# Tuning a nanobody against a Streptomyces SH3 domain-containing protein

Target sequence: MSAEQQEIATFRAGPIWRDANVRTGPSLDSPVIELLLPDDGADYRAEVWTVGEEVVEGVIVSDIWLRLSAGGWCSAVNFDQETMARIPREAELPPGETGRVDR

Starting nanobody: DVQLVESGGGLVQAGGSLGLSCAASGTNSSNNVMGWYRQAPGKQREMVATSVDGYPDRYADSAKGRFTISRDNAKNTVYLQMNSLKPEDTAVYYCNYIDQGSSKDPGHYWGQGTQVTVSS

Folding the sequences together gives this model.
């Protein structure tokens, strides 16, 4: 049985602290498809994370990208530190694979 | 460089319809993101709809089934057809343009906005 349609495990991603590009892939070379605007609280849900292009934004550096439930990929640097800390980045995720976040 | 001119706003009764347009100039005709956002008094600006060549149009839940985004690439113009309007649709509607000339540093542009007022 494919439980994918019934097993939609998501985790809170947000709030974002700046305007954030949503892209077709986990890279700054991937086209943008939407602009997210900062909102109070948890504005978004993510399905999975992956390791992609490293993004440097001031003192924030991350190679983690989140696939949003609404579609598209967004760099973790745009999200609050609680969201970034929730990702088990030290995990040994094989190249090109995605990870989930329990709880 | 990029100029966005919205038009089509106005006063309309609940249940009515209104069409918005946004003409972009100072751009090329490459694959760029155009969209509509709105801001009601005392609320934050929110996405309503976006259109990207090669991808399905995207809509906020509040707009699905009532609003339709479309593009005329020859005129570099994006449209928002709003049907079954409700008082809670009252807002300033902003055109948004994302220039993907450099995918690492896309440009973001906003129009001045057009007021939509839906009366009971």
């Amino acid at each position: 049985m494919s439980a994918e349609q019934q097993e939609i495990a998501t985790f809170r991603a947000g709030p974002i602290w700046r305007d954030a590009n949503v892209r077709t892939g986990p890279s700054l070379d991937s086209p943008v498809i939407e602009l997210l605007l900062p909102d109070d609280g948890a504005d978004y849900r993510a399905e999975v994370w992956t390791v992609g292009e490293e993004v440097v934004e001031g003192v924030i550096v991350s190679d983690i990208w989140l696939r949003l439930s609404a579609g598209g990929w967004c760099s973790a640097v745009n999200f609050d530190q609680e969201t970034m800390a929730r990702i088990p980045r030290e995990a040994e995720l094989p190249p090109g694979e995605t990870g989930r976040v329990d709880r | 460089d990029v100029q966005l001119v919205e038009s089509g706003g106005g006063l309309v009764q609940a249940g009515g319809s209104l069409g918005l347009s946004c003409a972009a100039s100072g751009t090329n005709s490459s694959n760029n993101v155009m969209g509509w956002y709105r801001q009601a008094p005392g609320k934050q600006r929110e996405m309503v709809a976006t259109s990207v060549d090669g991808y399905p149009d995207r809509y906020a839940d509040s707009a699905k089934g009532r609003f339709t985004i479309s593009r005329d690439n020859a005129k570099n113009t994006v449209y928002l057809q709003m049907n079954s309007l409700k008082p809670e649709d009252t807002a300033v509607y902003y055109c948004n343009y994302i220039d993907q000339g450099s995918s690492k540093d896309p440009g973001h542009y906003w129009g001045q906005g057009t007021q939509v007022t839906v009366s009971s």

The target is an SH3 domain-containing protein from Streptomyces. The site centres on its Leu28–Asp40 stretch, where hydrophobic and acidic residues mingle, and also includes Asn21, Arg23, Thr24, Glu53 and Ala70. The nanobody, our binder, meets it with its CDR loops and framework. Numbering runs sequentially along each chain, not by an antibody scheme.

Every structure and binding effect here is computed, not measured in a lab. Each step mutates the running best and is compared with it.

## Step 1: I98P/S103D

Problem: Is the I98P/S103D variant predicted to enhance binding?

Solution: No, predicted binding drops, and the starting design stays. In the binder's CDR3, Ile98 rests against target Val32, while Ser103 hydrogen-bonds with target Arg23 and Leu28 and touches Asp29. The variant cannot be placed reliably, so its contacts are unknown. Proline could distort the backbone at 98, or aspartate could repel Asp29, but the pair cannot be separated.

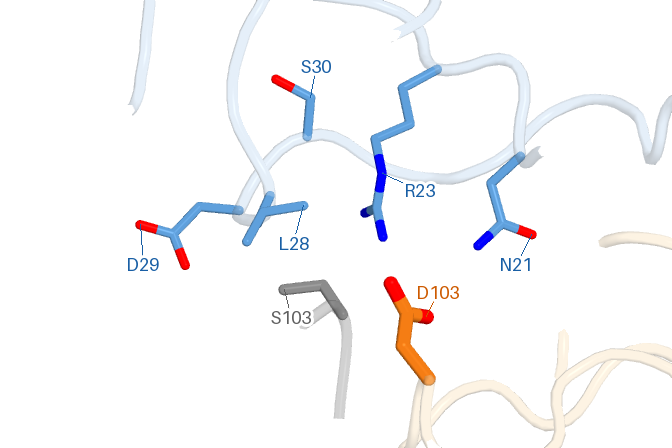
S103D laid onto the earlier pose near target Arg23, Leu28 and Asp29, with the old side chain gray, the new one orange and target residues blue. These views use one predicted model apiece and draw its polar contacts as dashes; the text counts only contacts that most of the models share.

## Step 2: N96Q/S103P

Problem: How should N96Q/S103P rank against the running best in predicted binding?

Solution: Above it, and both mutations carry forward. At the base of CDR3, the binder's Asn96 only grazes target Leu35, whereas the longer glutamine settles against it. Binder Pro103 gives up serine's hydrogen bond to target Leu28 but keeps the backbone bond to Arg23 and the contact with Asp29. Better packing, a stiffer loop or both may be responsible.

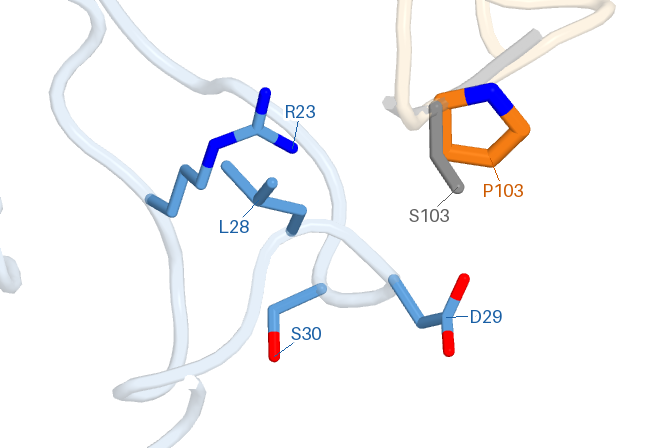
S103P beside target Arg23, Leu28, Asp29 and Ser30.

## Step 3: K104R

Problem: Say whether K104R raises predicted binding.

Solution: It does, and it joins the running best. The binder's Lys104, in CDR3, already forms salt bridges with target Asp29 and Glu53, leans on Leu28 and bonds with it backbone to backbone. Arginine keeps all this and adds packing against Asp29. Its broad, flat guanidinium group probably fits this acidic patch better than lysine's compact amine.

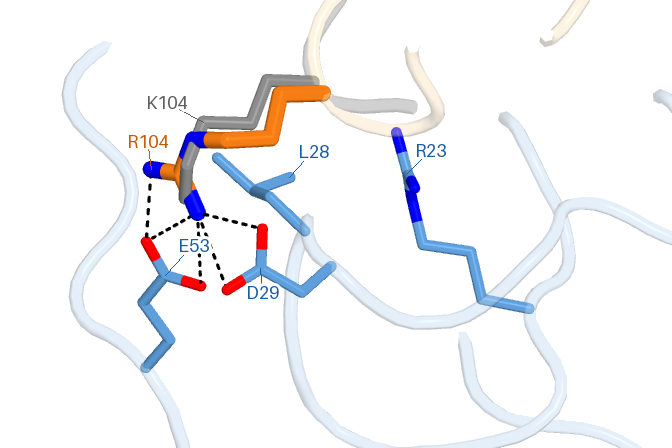
K104R with target Arg23, Leu28, Asp29 and Glu53.

## Step 4: Q100N

Problem: What does Q100N do to predicted binding?

Solution: Nothing notable, so Gln100 stays. Either amide at this CDR3 position lies against target Pro31 and Val32 and hydrogen-bonds to the Val32 backbone. The shorter asparagine apparently reaches well enough. Binder Ile98 also picks up contact with Val32, without evident benefit.

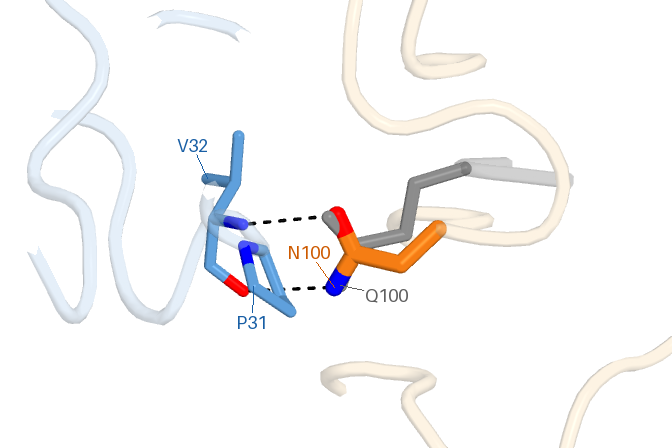
Q100N next to target Pro31 and Val32.

## Step 5: Q96V/P106Q

Problem: Is Q96V/P106Q expected to enhance binding?

Solution: No, predicted binding falls sharply, and the pair is dropped. In CDR3, valine at 96 mostly loses glutamine's contact with target Leu35. Glutamine at 106 leaves target Val32, where proline sat, and merely brushes Glu57.

The effects spread. Binder Pro103 loses target Arg23 and Asp29, and binder Arg58 loses its hydrogen bond to the Gly71 backbone. New packing by the binder's Tyr55 and Ile98 does not compensate. The pose seems to shift, though either mutation could be the cause.

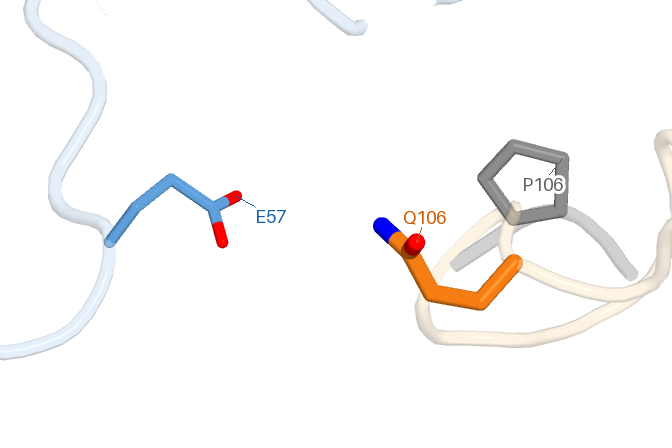
P106Q near target Glu57, with the old binder laid onto the new pose.

## Step 6: V52F

Problem: Where does V52F rank against the running best in modelled binding?

Solution: Above it, so Phe52 is kept. The binder's Val52, in CDR2, touches target Ile33, while phenylalanine spans both Ile33 and Pro31. Aromatic rings pack well against proline, and covering more of this nonpolar surface plausibly explains the gain.

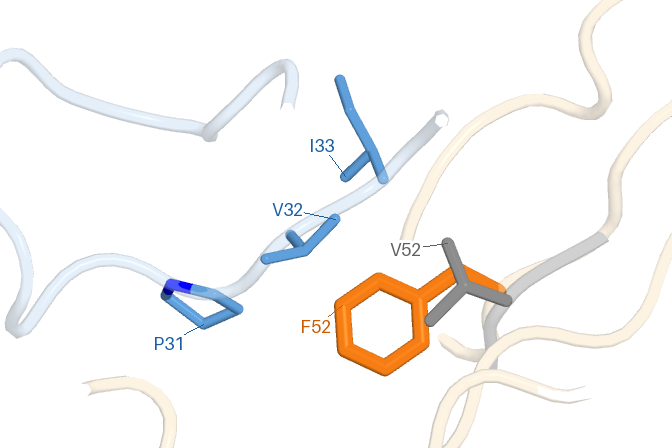
V52F with target Pro31, Val32 and Ile33.

## Step 7: G107K

Problem: Say whether G107K raises expected binding.

Solution: It doesn't; the prediction is flat, and Gly107 remains. Neither residue at this CDR3 position makes lasting contact with the target, so the added charge appears to find no partner. The binder's framework Gln44 loses a hydrogen bond to the target's Asp40 backbone at no clear cost.

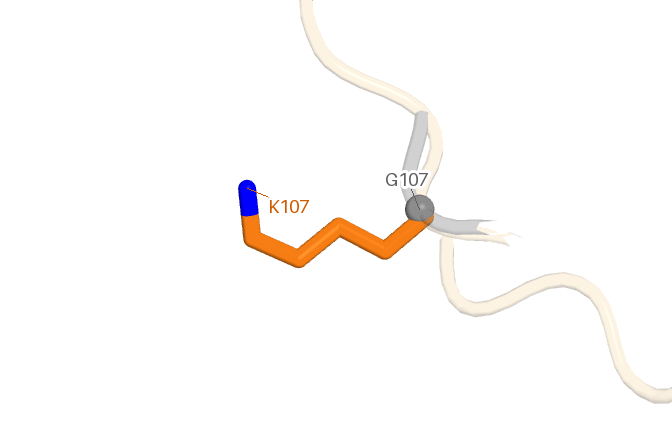
G107K, with no target residue close enough to be drawn.

## Step 8: F52L/H108F

Problem: What does F52L/H108F do to computed binding?

Solution: It holds steady, and neither mutation is adopted. Leucine in CDR2 only skims target Pro31, Val32 and Ile33, and binder Val33 loses touch with Ile33. In CDR3, phenylalanine keeps histidine's packing against target Leu35 but cannot make its hydrogen bond to Asn21. These thinner contacts don't explain the level result.

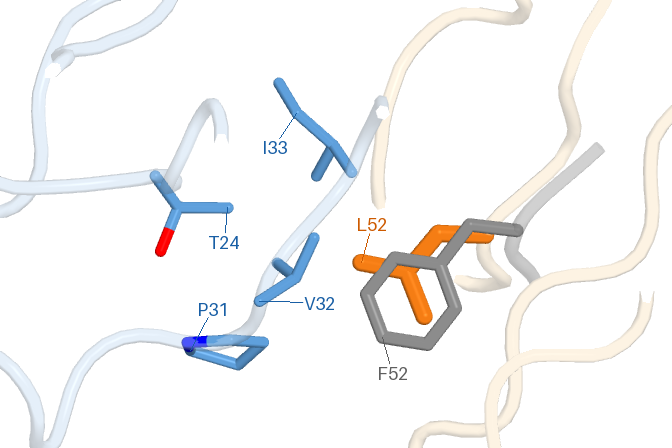
F52L near target Thr24, Pro31, Val32 and Ile33.

## Step 9: S102D/H108F

Problem: Is the S102D/H108F variant predicted to enhance binding?

Solution: No, predicted binding is unaltered, and the running best stands. CDR3 position 102 has no stable target contact as serine or aspartate. Binder Phe108 again keeps target Leu35 and forfeits Asn21, and the bond from binder Gln44 to target Asp40 disappears. This suggests the Asn21 bond is dispensable, or that nonpolar packing makes up for it.

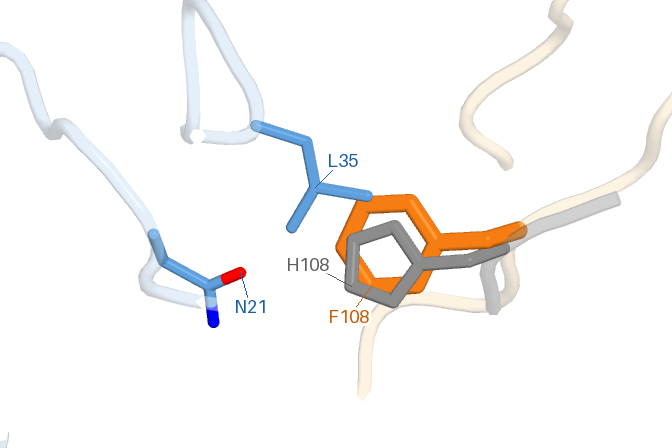
H108F with target Asn21 and Leu35.

## Step 10: I98L

Problem: How should I98L rank against the running best in predicted binding?

Solution: Below it, so Ile98 stays. In the running best, this CDR3 isoleucine makes only glancing contact with target Val32, and leucine sits more fully against it. The contacts therefore don't account for the loss. Perhaps isoleucine's branch close to the backbone helps hold the loop's shape.

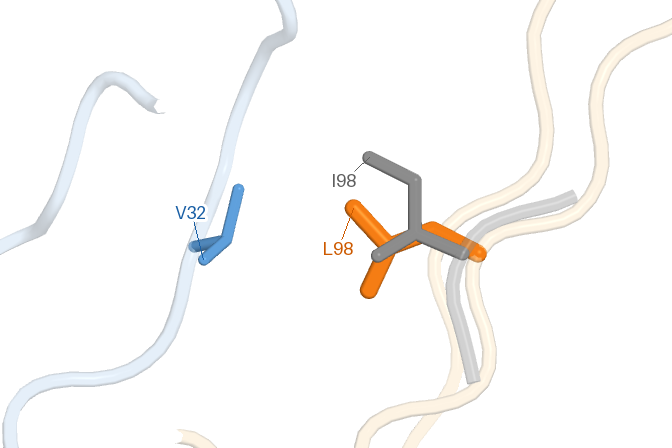
I98L beside target Val32.

## Step 11: D105N/H108F

Problem: Say whether D105N/H108F raises modelled binding.

Solution: It doesn't; modelled binding is flat, and the pair is set aside. CDR3 position 105 stays clear of steady target contact, charged or neutral. Binder Phe108 once more touches target Leu35 without bonding to Asn21, and binder Val33 slips off target Ile33. H108F now looks tolerated with several different partners, although it is not tested alone.

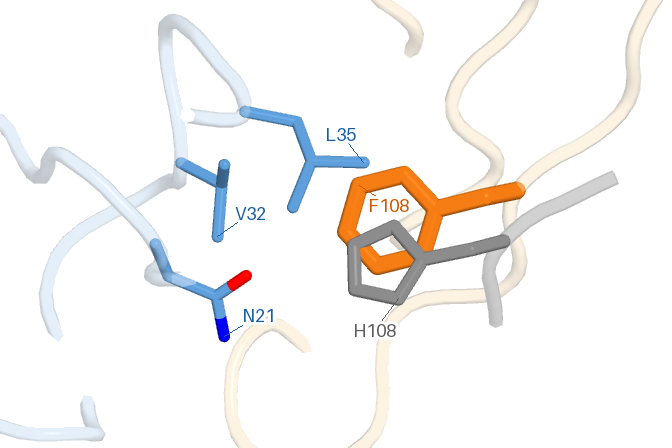
H108F with target Asn21, Val32 and Leu35.

## Step 12: P103V/R104M

Problem: What does P103V/R104M do to predicted binding?

Solution: It weakens it greatly, and both mutations are discarded. The binder's Pro103 and Arg104 tie CDR3 to target Arg23, Leu28, Asp29 and Glu53, whereas the variant has no trustworthy placement on the target. Methionine is long but uncharged and cannot form arginine's salt bridges. That is a likely cause, though valine may contribute.

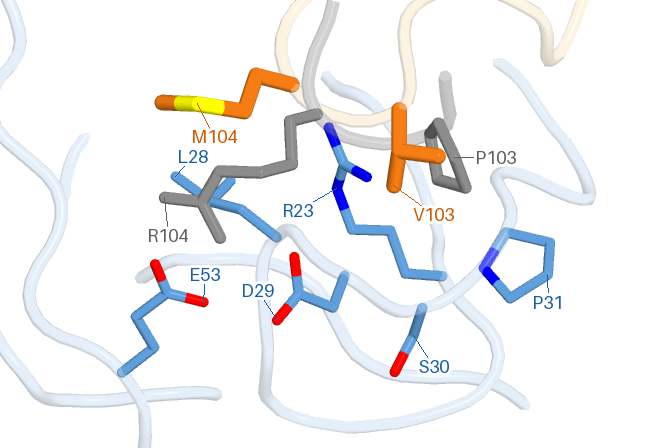
P103V/R104M near target Arg23, Leu28, Asp29 and Glu53.

## Step 13: Y55W

Problem: Is Y55W expected to enhance binding?

Solution: No, the prediction is essentially unchanged, and Tyr55 is retained. This CDR2 tyrosine rests on target Thr24. Tryptophan's larger ring also reaches Ile33, and binder Pro103 gains contact with target Pro31. There seems to be room for extra bulk here, but little reward.

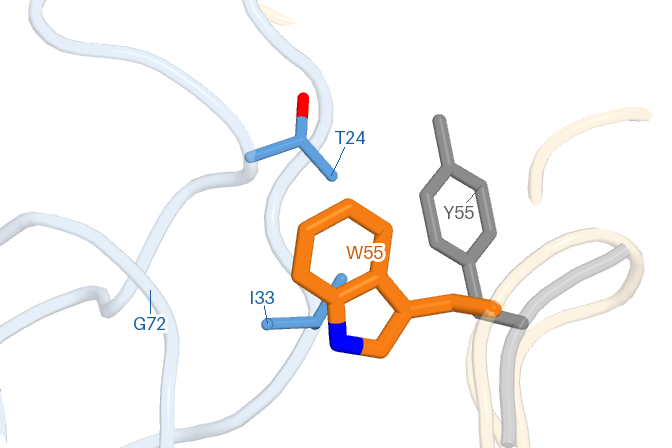
Y55W with target Thr24, Ile33 and Gly72.

## Step 14: P103L

Problem: Where does P103L rank against the running best in computed binding?

Solution: Level with it, so Pro103 remains. Leucine preserves this CDR3 position's backbone bond to target Arg23 and its contact with Asp29, and extends to Pro31. Binder Trp110 gains contact with target Leu37, while binder Arg104 loses its backbone bond with Leu28. These changes may cancel. Proline's rigidity does not appear essential, and the result points further toward R104M as the trouble in step 12.

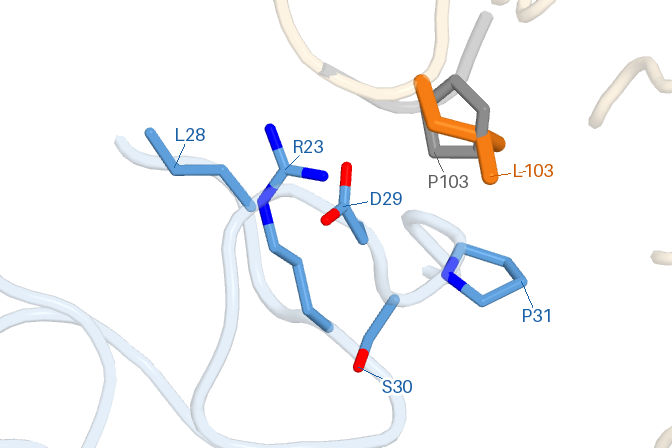
P103L near target Arg23, Leu28, Asp29 and Pro31.

## Step 15: T50H/F52M

Problem: Say whether T50H/F52M raises predicted binding.

Solution: It doesn't; it lowers it substantially, and neither mutation is kept. In CDR2, the binder's Thr50 hydrogen-bonds to the target's Ile33 backbone. The bulkier histidine loses that bond and lies against Glu34 instead. Binder Met52 trades phenylalanine's packing for faint contact with target Pro31, Val32 and Ile33. Similarly faint contact is tolerated in step 8, which casts suspicion on T50H without isolating it.

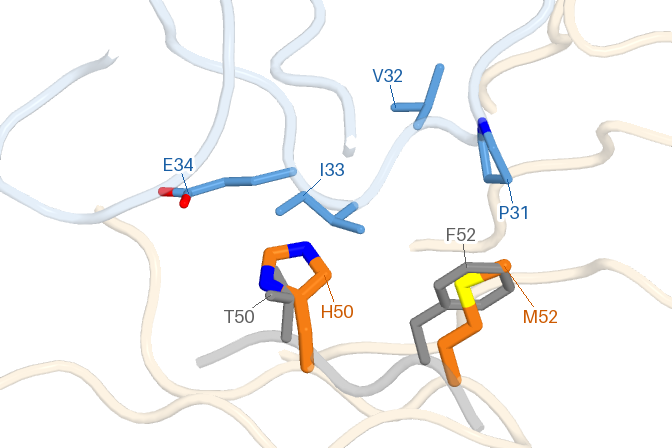
T50H/F52M with target Pro31, Val32, Ile33 and Glu34.

## Step 16: Y55F

Problem: What does Y55F do to modelled binding?

Solution: Nothing notable, and Tyr55 stays. Phenylalanine meets target Thr24 just as the CDR2 tyrosine does, so the hydroxyl seems to add little. All the aromatic residues tried here fare about equally.

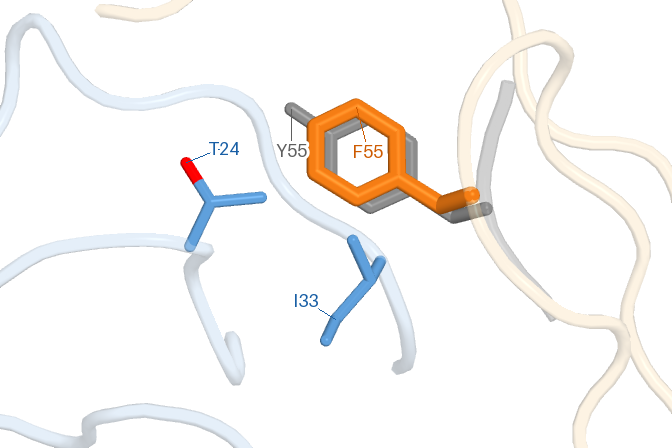
Y55F beside target Thr24 and Ile33.

## The overall best

The best design carries V52F/N96Q/S103P/K104R. It is predicted to bind far better than the starting nanobody, with moderate confidence in the modelled interface.

Final sequence: DVQLVESGGGLVQAGGSLGLSCAASGTNSSNNVMGWYRQAPGKQREMVATSFDGYPDRYADSAKGRFTISRDNAKNTVYLQMNSLKPEDTAVYYCQYIDQGSPRDPGHYWGQGTQVTVSS

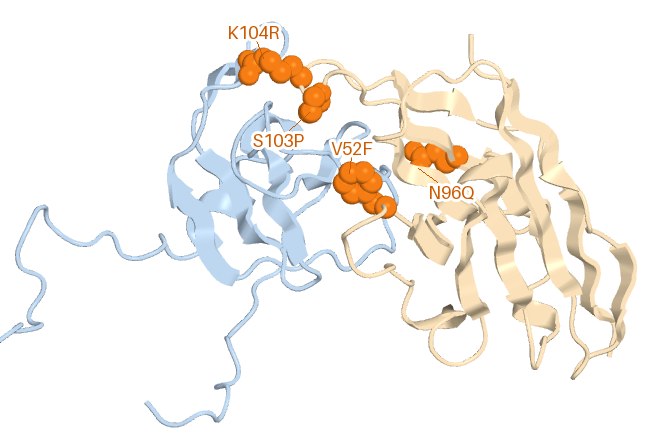
The final complex, with the target pale blue, the binder pale orange and side chains that differ from the start as orange spheres.

## What this target wants from a binder

The predictions favor a positive charge at binder position 104, preferably arginine, facing target Asp29 and Glu53. Next door, proline or leucine at 103 keeps the backbone bond to target Arg23.

Along the target's Pro31–Leu35 stretch, they favor phenylalanine over valine at binder 52 and isoleucine over leucine at 98. An amide at 100 and a small hydroxyl side chain at 50 bond to the target's backbone. Binder Gln96 against Leu35 and Pro106 against Val32 are worth keeping, though neither is tested alone. The binder's Arg58 pairs with target Glu34, and its framework Tyr37 and Arg45 cover Leu37, but these positions are never varied.

Binder position 55 accepts each aromatic tried, 108 appears to take histidine or phenylalanine, and the changes at 102, 105 and 107 offer no evident gain. The largest predicted losses come from pairs that remove the charge at 104, replace Gln96 and Pro106, or swap out Thr50 and Phe52, so those are the changes to avoid, along with I98P/S103D. Extra contact alone does not guarantee better predicted binding.